Editing a minibinder against NAD(P)H-dependent oxidoreductase subunit E

The target, a Bacillota NAD(P)H-dependent oxidoreductase subunit E, or possibly one domain of it: MLTVEICMGTSCHLMGAQELMDVLEALPDDQRQQIEIKGITCFKKCGKGPNIRINGEMLDNATPDRLREILLTILQ

The starting binder, 89 residues long: SNYRRYLEKYKKYWLQFSAKEIKEMAYDAVEENDLELSPDEQKLLDELDKIVKKIEEEGKEEASEEEKNKLVNILERIYEIYAEKRGLN

Modelled complex:
Amino acid sequence: MLTVEICMGTSCHLMGAQELMDVLEALPDDQRQQIEIKGITCFKKCGKGPNIRINGEMLDNATPDRLREILLTILQ
Amino acid sequence: SNYRRYLEKYKKYWLQFSAKEIKEMAYDAVEENDLELSPDEQKLLDELDKIVKKIEEEGKEEASEEEKNKLVNILERIYEIYAEKRGLN
């Protein structure tokens, strides 16, 4: 089970977080079932990009493309 | 608007959050965006606080379905206020 913690803040990052959620939701059912999505409230108060952790490890500069690349590496 | 449709689509994930996490998301939304709430809008945060406090005082592991729906609806209202003030339509 892969735990994906995603920051669901409202500022300019919410639309970016929604794109990351779209990547996760677009996975085939057998891969999506390997993921547990958990919302987090640890927004960086300095207003940087969307915070996302994969198995507790922060993904810096999270974009849909970087997330897709990581998922291809981890998910079977 | 597209923003409102995203909120409706993803409310199911908010139901997976703890009551404490939902409260933190609501307060971060207000603080992060310097949201100026009217007195009626402030009542949203007041009710959210009351629900979370009651859950903690009762020692429950999980909010009831009714409590969770109320919390998520409050969070949605806060996010809608943010979207309106930011013109995210």

The site spans the target's helical residues from T10 to E25, strand residues around I37 and G39, and the loop residues M8 and T41. The binder meets it with helices 1, 2 and 4. All structures and binding effects here are model predictions, and experiments could disagree. Each round is compared with the parent sequence, the best design so far.

1. We begin with Y3R+D28L. Y3, in helix 1, rests on target L14, and D28, in helix 2, on target F43. Swap these in and the binder is predicted to bind much like the parent sequence, which stays. R3 lies against target H13 and L28 has no lasting contact, so neither original contact seems essential here.

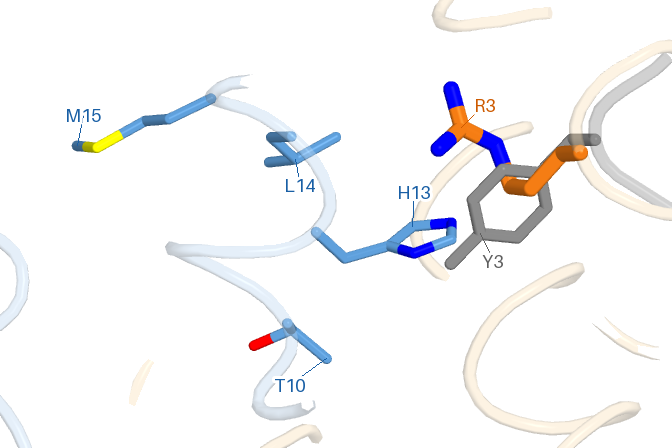
Y3R near target T10, H13, L14 and M15, with the old side chain gray, the new one orange and target residues blue. Each close-up shows one of several predicted models, with close polar atoms joined by dashes; the text counts only contacts that most of the models share.

2. In K60R+Y82F, loop residue K60 has no regular target contact, while Y82, in helix 4, lies on target T10 and hydrogen-bonds to its backbone. It would seem that the pair leaves predicted affinity higher, and it is carried forward. R60 stays off the interface. F82 gives up the hydrogen bond but covers target T10, H13 and L14. That broader nonpolar contact is the likelier cause, though the edits are not separated.

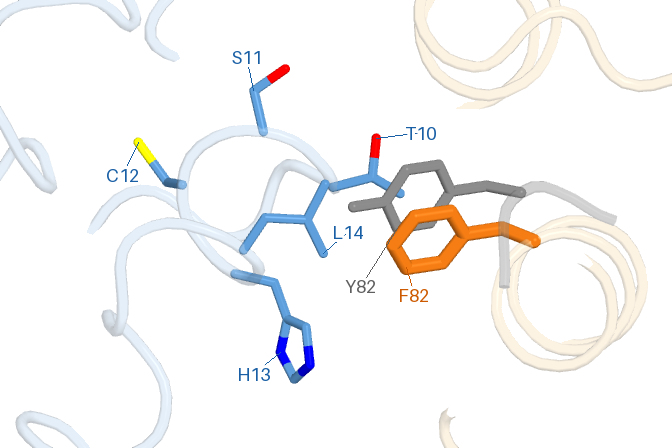
Y82F beside target T10, H13 and L14.

3. A29L+F82Y enlarges a helix 2 alanine that grazes target T10 and restores the hydroxyl to the ring covering target T10, H13 and L14. The affinity prediction drops sharply, and the pair is discarded. No reliable complex emerges, so crowding of T10 by leucine is only a guess.

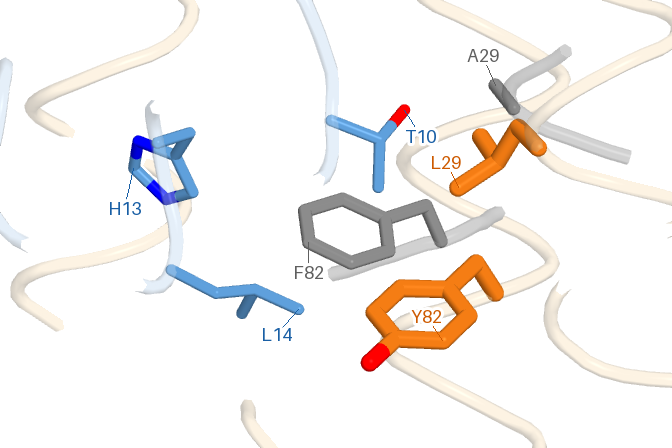
F82Y and A29L with target T10, H13 and L14.

4. Next is W14F+E76I. W14, in helix 1, only brushes target M8, and E76, in helix 4, holds no contact. With these introduced, the modelled complex is about as tight, and the parent sequence stands. F14 settles on M8, I76 remains uninvolved, and F82 loses target H13, so gain and loss may cancel.

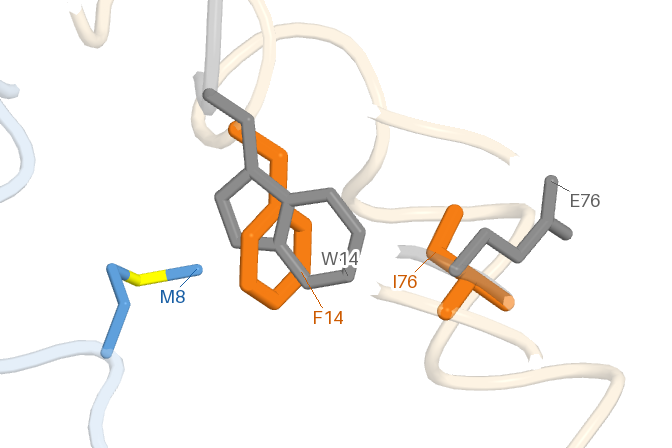
W14F and E76I, with target M8.

5. K12E+N33D changes a helix 1 lysine at the fringe of target E25 and a helix 2 asparagine hydrogen-bonded to target T10. Introducing them decreases predicted affinity, and neither is kept. E12 puts like charge near E25, D33 lets go of T10, and Y79 loses its bond to the target M8 backbone. Repulsion and lost hydrogen bonds could both contribute.

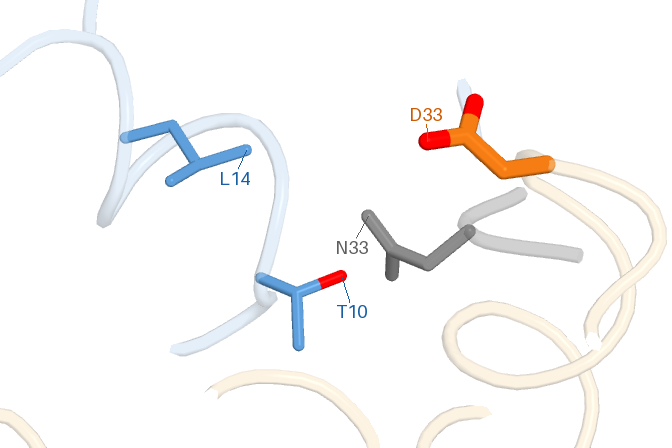
N33D near target T10 and L14.

6. Y6H+A29Q alters the helix 1 tyrosine lying on target Q18 and the alanine grazing target T10. Swap these in and the predicted binder is far weaker, so the parent sequence remains. The complex cannot be placed with confidence. Both larger residues tried at 29 accompany this result, suggesting limited room, but the smaller, more polar ring at 6 could also matter.

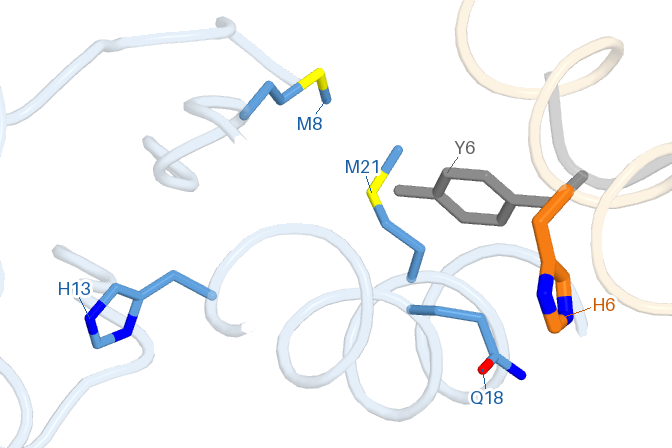
Y6H among target M8, H13, Q18 and M21.

7. N33M+Y79I replaces two hydrogen bonders: N33 binds target T10, while Y79, in helix 4, lies on T10 and binds the target M8 backbone. The pair appears to leave computed affinity lower and is dropped. M33 finds no stable partner and I79 hardly reaches T10. Neither side chain can reproduce the old bond, which probably costs more than the added hydrophobicity returns.

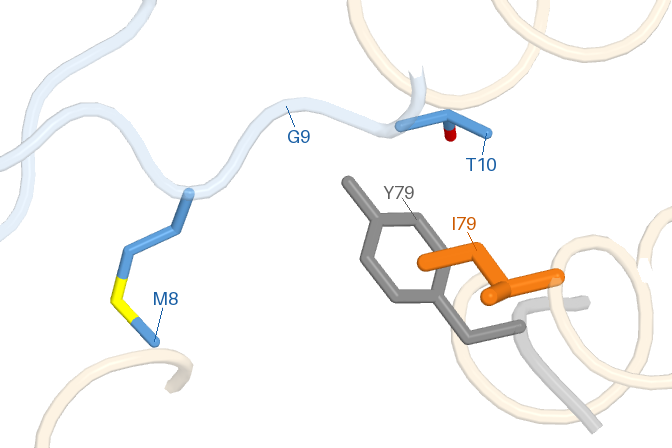
Y79I beside target M8, G9 and T10.

8. In E24S+Y79S, E24 of helix 2 leans on target F43, and Y79 bridges target M8 and T10. Predicted affinity falls steeply, and we keep the parent sequence. There is no trustworthy binding geometry to inspect. Serine has a hydroxyl but presumably lacks the reach to stand in for tyrosine, and shortening E24 may add to the loss.

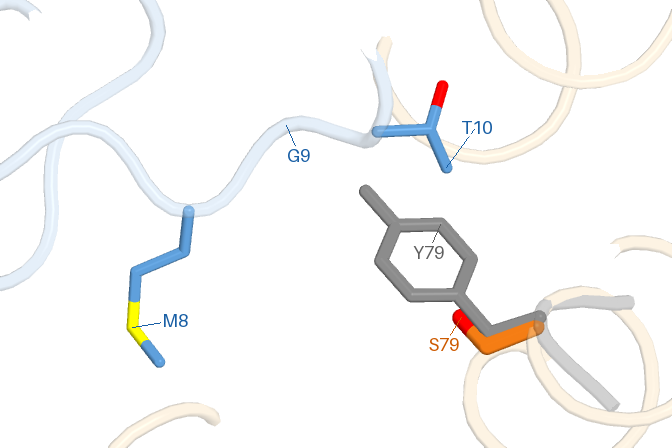
Y79S laid onto the earlier design's pose, with target M8, G9 and T10.

9. Q16N+F82Y shortens a helix 1 glutamine bonded to the backbone of target I37 and G39, and changes the ring on target T10, H13 and L14. With both introduced, the modelled complex is weaker and is set aside. N16, one methylene shorter, apparently cannot reach the strand. Y82 regains the T10 backbone bond but loses H13.

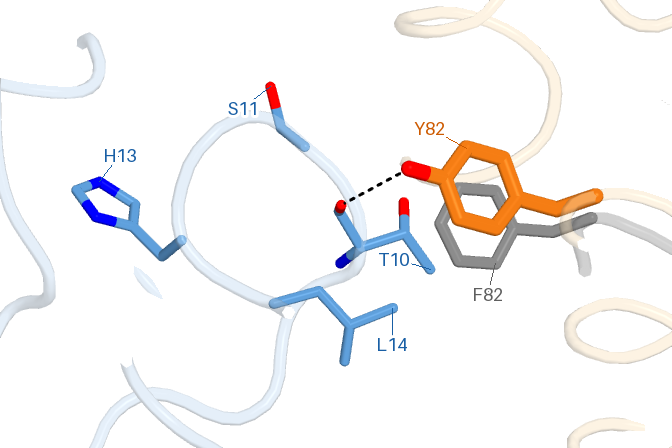
F82Y near target T10, S11, H13 and L14.

10. Y79F+F82Y moves a hydroxyl along helix 4, from the ring bonded to the target M8 backbone to the ring covering target T10, H13 and L14. This decreases predicted affinity, so the parent sequence holds. F79 keeps T10 but cannot bond to M8, and Y82 touches T10 and L14 without a hydrogen bond. The hydroxyl seems more useful at 79.

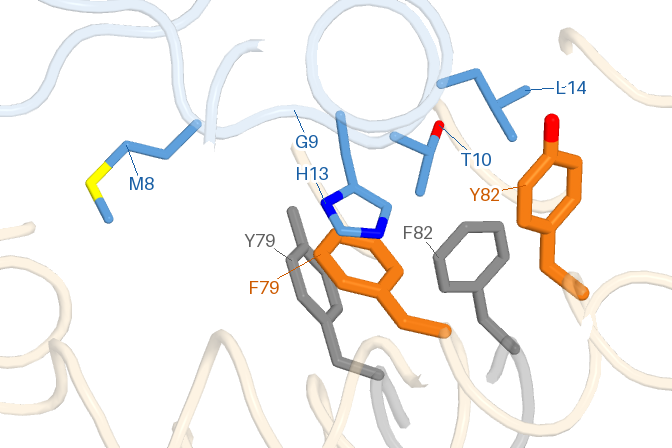
Y79F and F82Y with target M8, G9, T10, H13 and L14.

11. A29S+F82Y adds hydroxyls to two residues by target T10, the lightly touching alanine and the ring that also covers target H13 and L14. The binder ends up weaker in prediction, and the edits are left behind. S29 bonds to T10, but N33 stops doing so, binder E32 loses its bond to target S11, and Y82 misses H13. The new bond may simply displace existing ones.

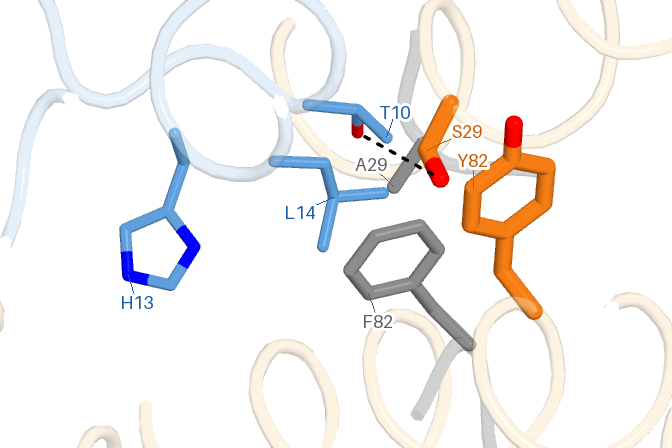
A29S and F82Y around target T10, H13 and L14.

12. Y6R+Y13F edits two helix 1 tyrosines. Y6 rests on target Q18, while Y13 lies across target M8, M21 and I37 and hydrogen-bonds to target E25 and R32. Predicted affinity comes out much lower, and the pair is rejected. No convincing pose is found. Phenylalanine cannot make those bonds, and arginine is a poor substitute for a flat ring, so either edit could be responsible.

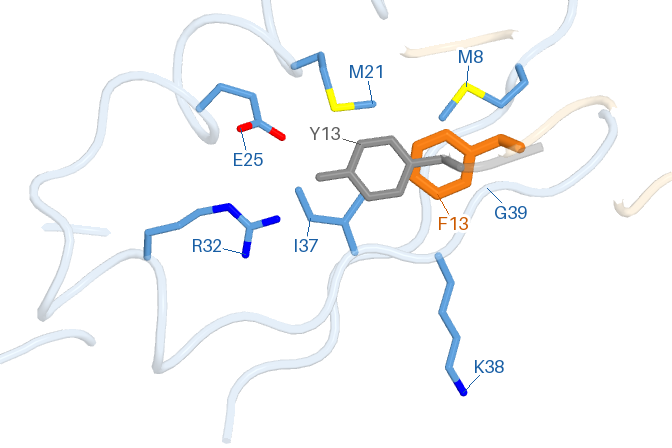
Y13F with target M8, M21, E25, R32 and I37.

13. Q42R+K50E changes two helix 3 residues, neither in regular contact with the target. The affinity prediction rises, and this becomes the parent sequence. The new residues also stay off the interface, yet Y3 now bonds to target H13, W14 touches H13, and Y13 lies against target E25. The effect may be indirect, and the contacts do not show how it arises.

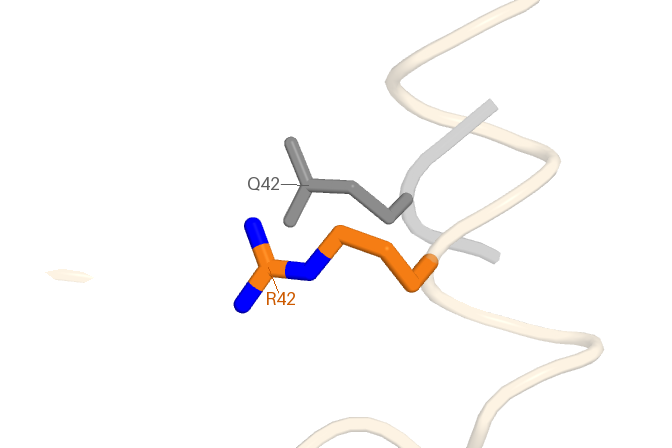
Q42R, with no target residue close enough to draw.

14. In W14F+A19P, W14 now touches target M8 and H13, while A19, early in helix 2, has no persistent contact. When these are introduced, the modelled complex is tighter, and both are kept. F14 contacts M8 alone and P19 stays clear of the target. Proline may steady the start of the helix. Since W14F brought no gain in round 4, with another partner and parent, the credit is uncertain.

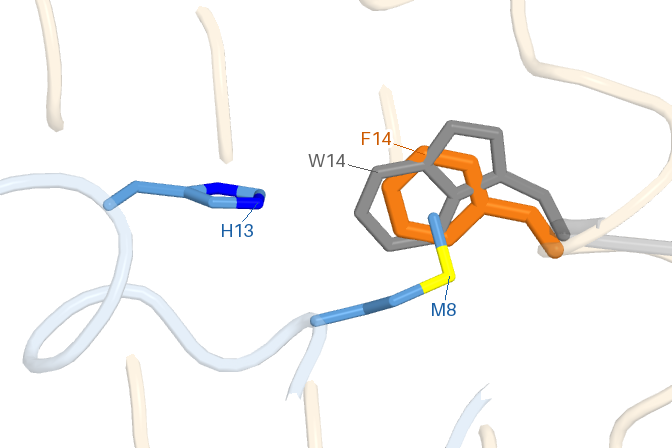
W14F beside target M8 and H13.

15. Y3V+E32Q replaces the tyrosine that touches and bonds to target H13 and the helix 2 glutamate bonded to target S11. Introducing them greatly decreases predicted affinity, and they are discarded. V3 makes no lasting contact, Q32 only skims target S11 and K44, and Y6 loses its own bond to H13. The polar network around S11 and H13 appears to loosen.

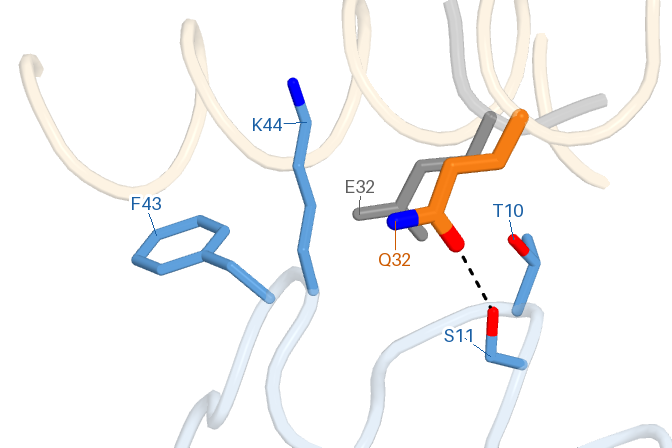
E32Q near target T10, S11, F43 and K44.

16. D28E+Y79F lengthens an aspartate now without a regular contact and alters the tyrosine that bonds to the target M8 backbone and touches target T10 and H13. The predicted binder ends up much weaker, leaving the parent sequence in place. E28 grazes target G9, S11 and C42, while F79 retains only T10. Y3, Y6 and binder E32 also lose their hydrogen bonds. As in round 10, the missing hydroxyl is a plausible contributor.

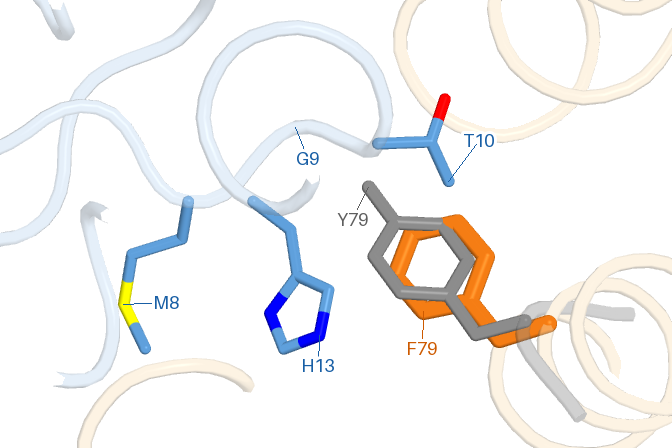
Y79F with target M8, G9, T10 and H13.

17. E8K+F82Y reverses a helix 1 charge with no sustained target contact and changes the ring on target T10 and L14. It would seem to leave computed affinity far lower, and it is not kept. K8 stays uninvolved, Y82 holds only T10, and Y3 and Y6 lose their bonds to target H13. Every return to Y82 accompanies a loss, which suggests the hydroxyl fits poorly, although it is never tested alone.

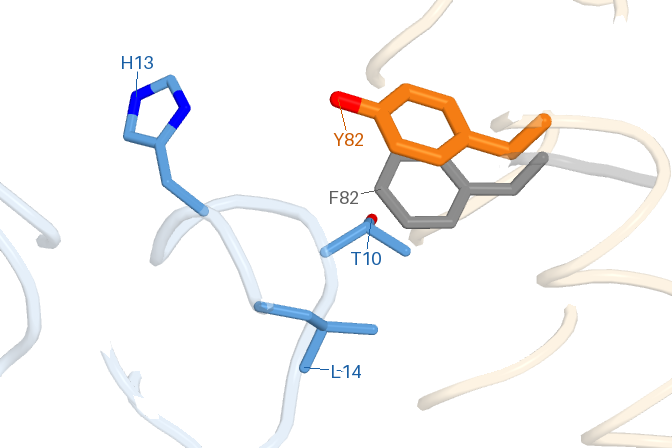
F82Y against target T10, H13 and L14.

18. In Y6F+F17I, Y6 bonds to target H13 and touches target H13, Q18 and M21, while loop residue F17 spreads over target M8, G39, I40 and T41. Predicted affinity drops heavily, and the parent sequence stays. F6 loses the bond and M21, and I17 reaches only M8 and G39. Both cover less surface, which likely explains the fall.

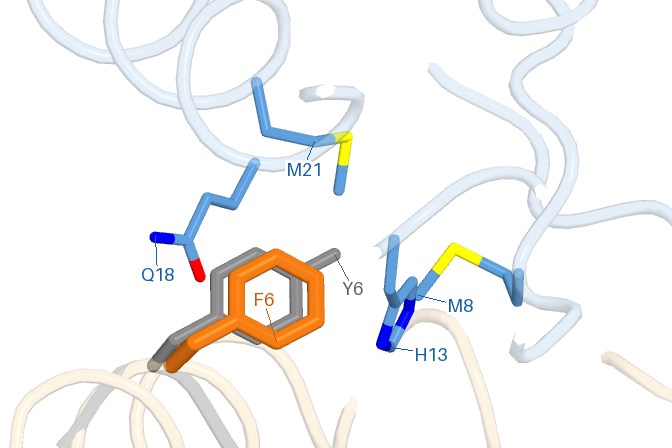
Y6F among target M8, H13, Q18 and M21.

The best design comes from round 14 and carries W14F+A19P+Q42R+K50E+K60R+Y82F. It has a confidently modelled interface and is predicted to bind far better than the start: SNYRRYLEKYKKYFLQFSPKEIKEMAYDAVEENDLELSPDERKLLDELDEIVKKIEEEGREEASEEEKNKLVNILERIYEIFAEKRGLN

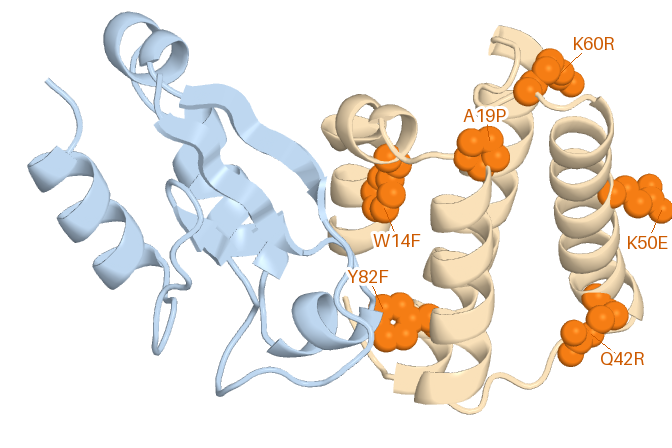
The final complex, with the target pale blue, the binder pale orange and the changed side chains as orange spheres.

Because edits always come in pairs, the preferences at single positions are inferences. The predictions favor an aromatic face over the target's exposed nonpolar side chains: binder F14 and F17, with M25, around target M8, Y10 on target M21, and F82 on target T10 and L14. They favor tyrosine where the hydroxyl has a good partner: Y79 to the target M8 backbone, Y3 and Y6 to target H13, and Y13 to target E25 and R32.

Around this core, they favor keeping the polar links from binder N33 to target T10, binder E32 to target S11 and binder K12 to target E25, along with glutamine's reach at 16 and a small alanine at 29. They disfavor bulk at 29, negative charge at 12, tyrosine at 82, and trimming the rings or hydroxyls at 6, 13, 17 and 79.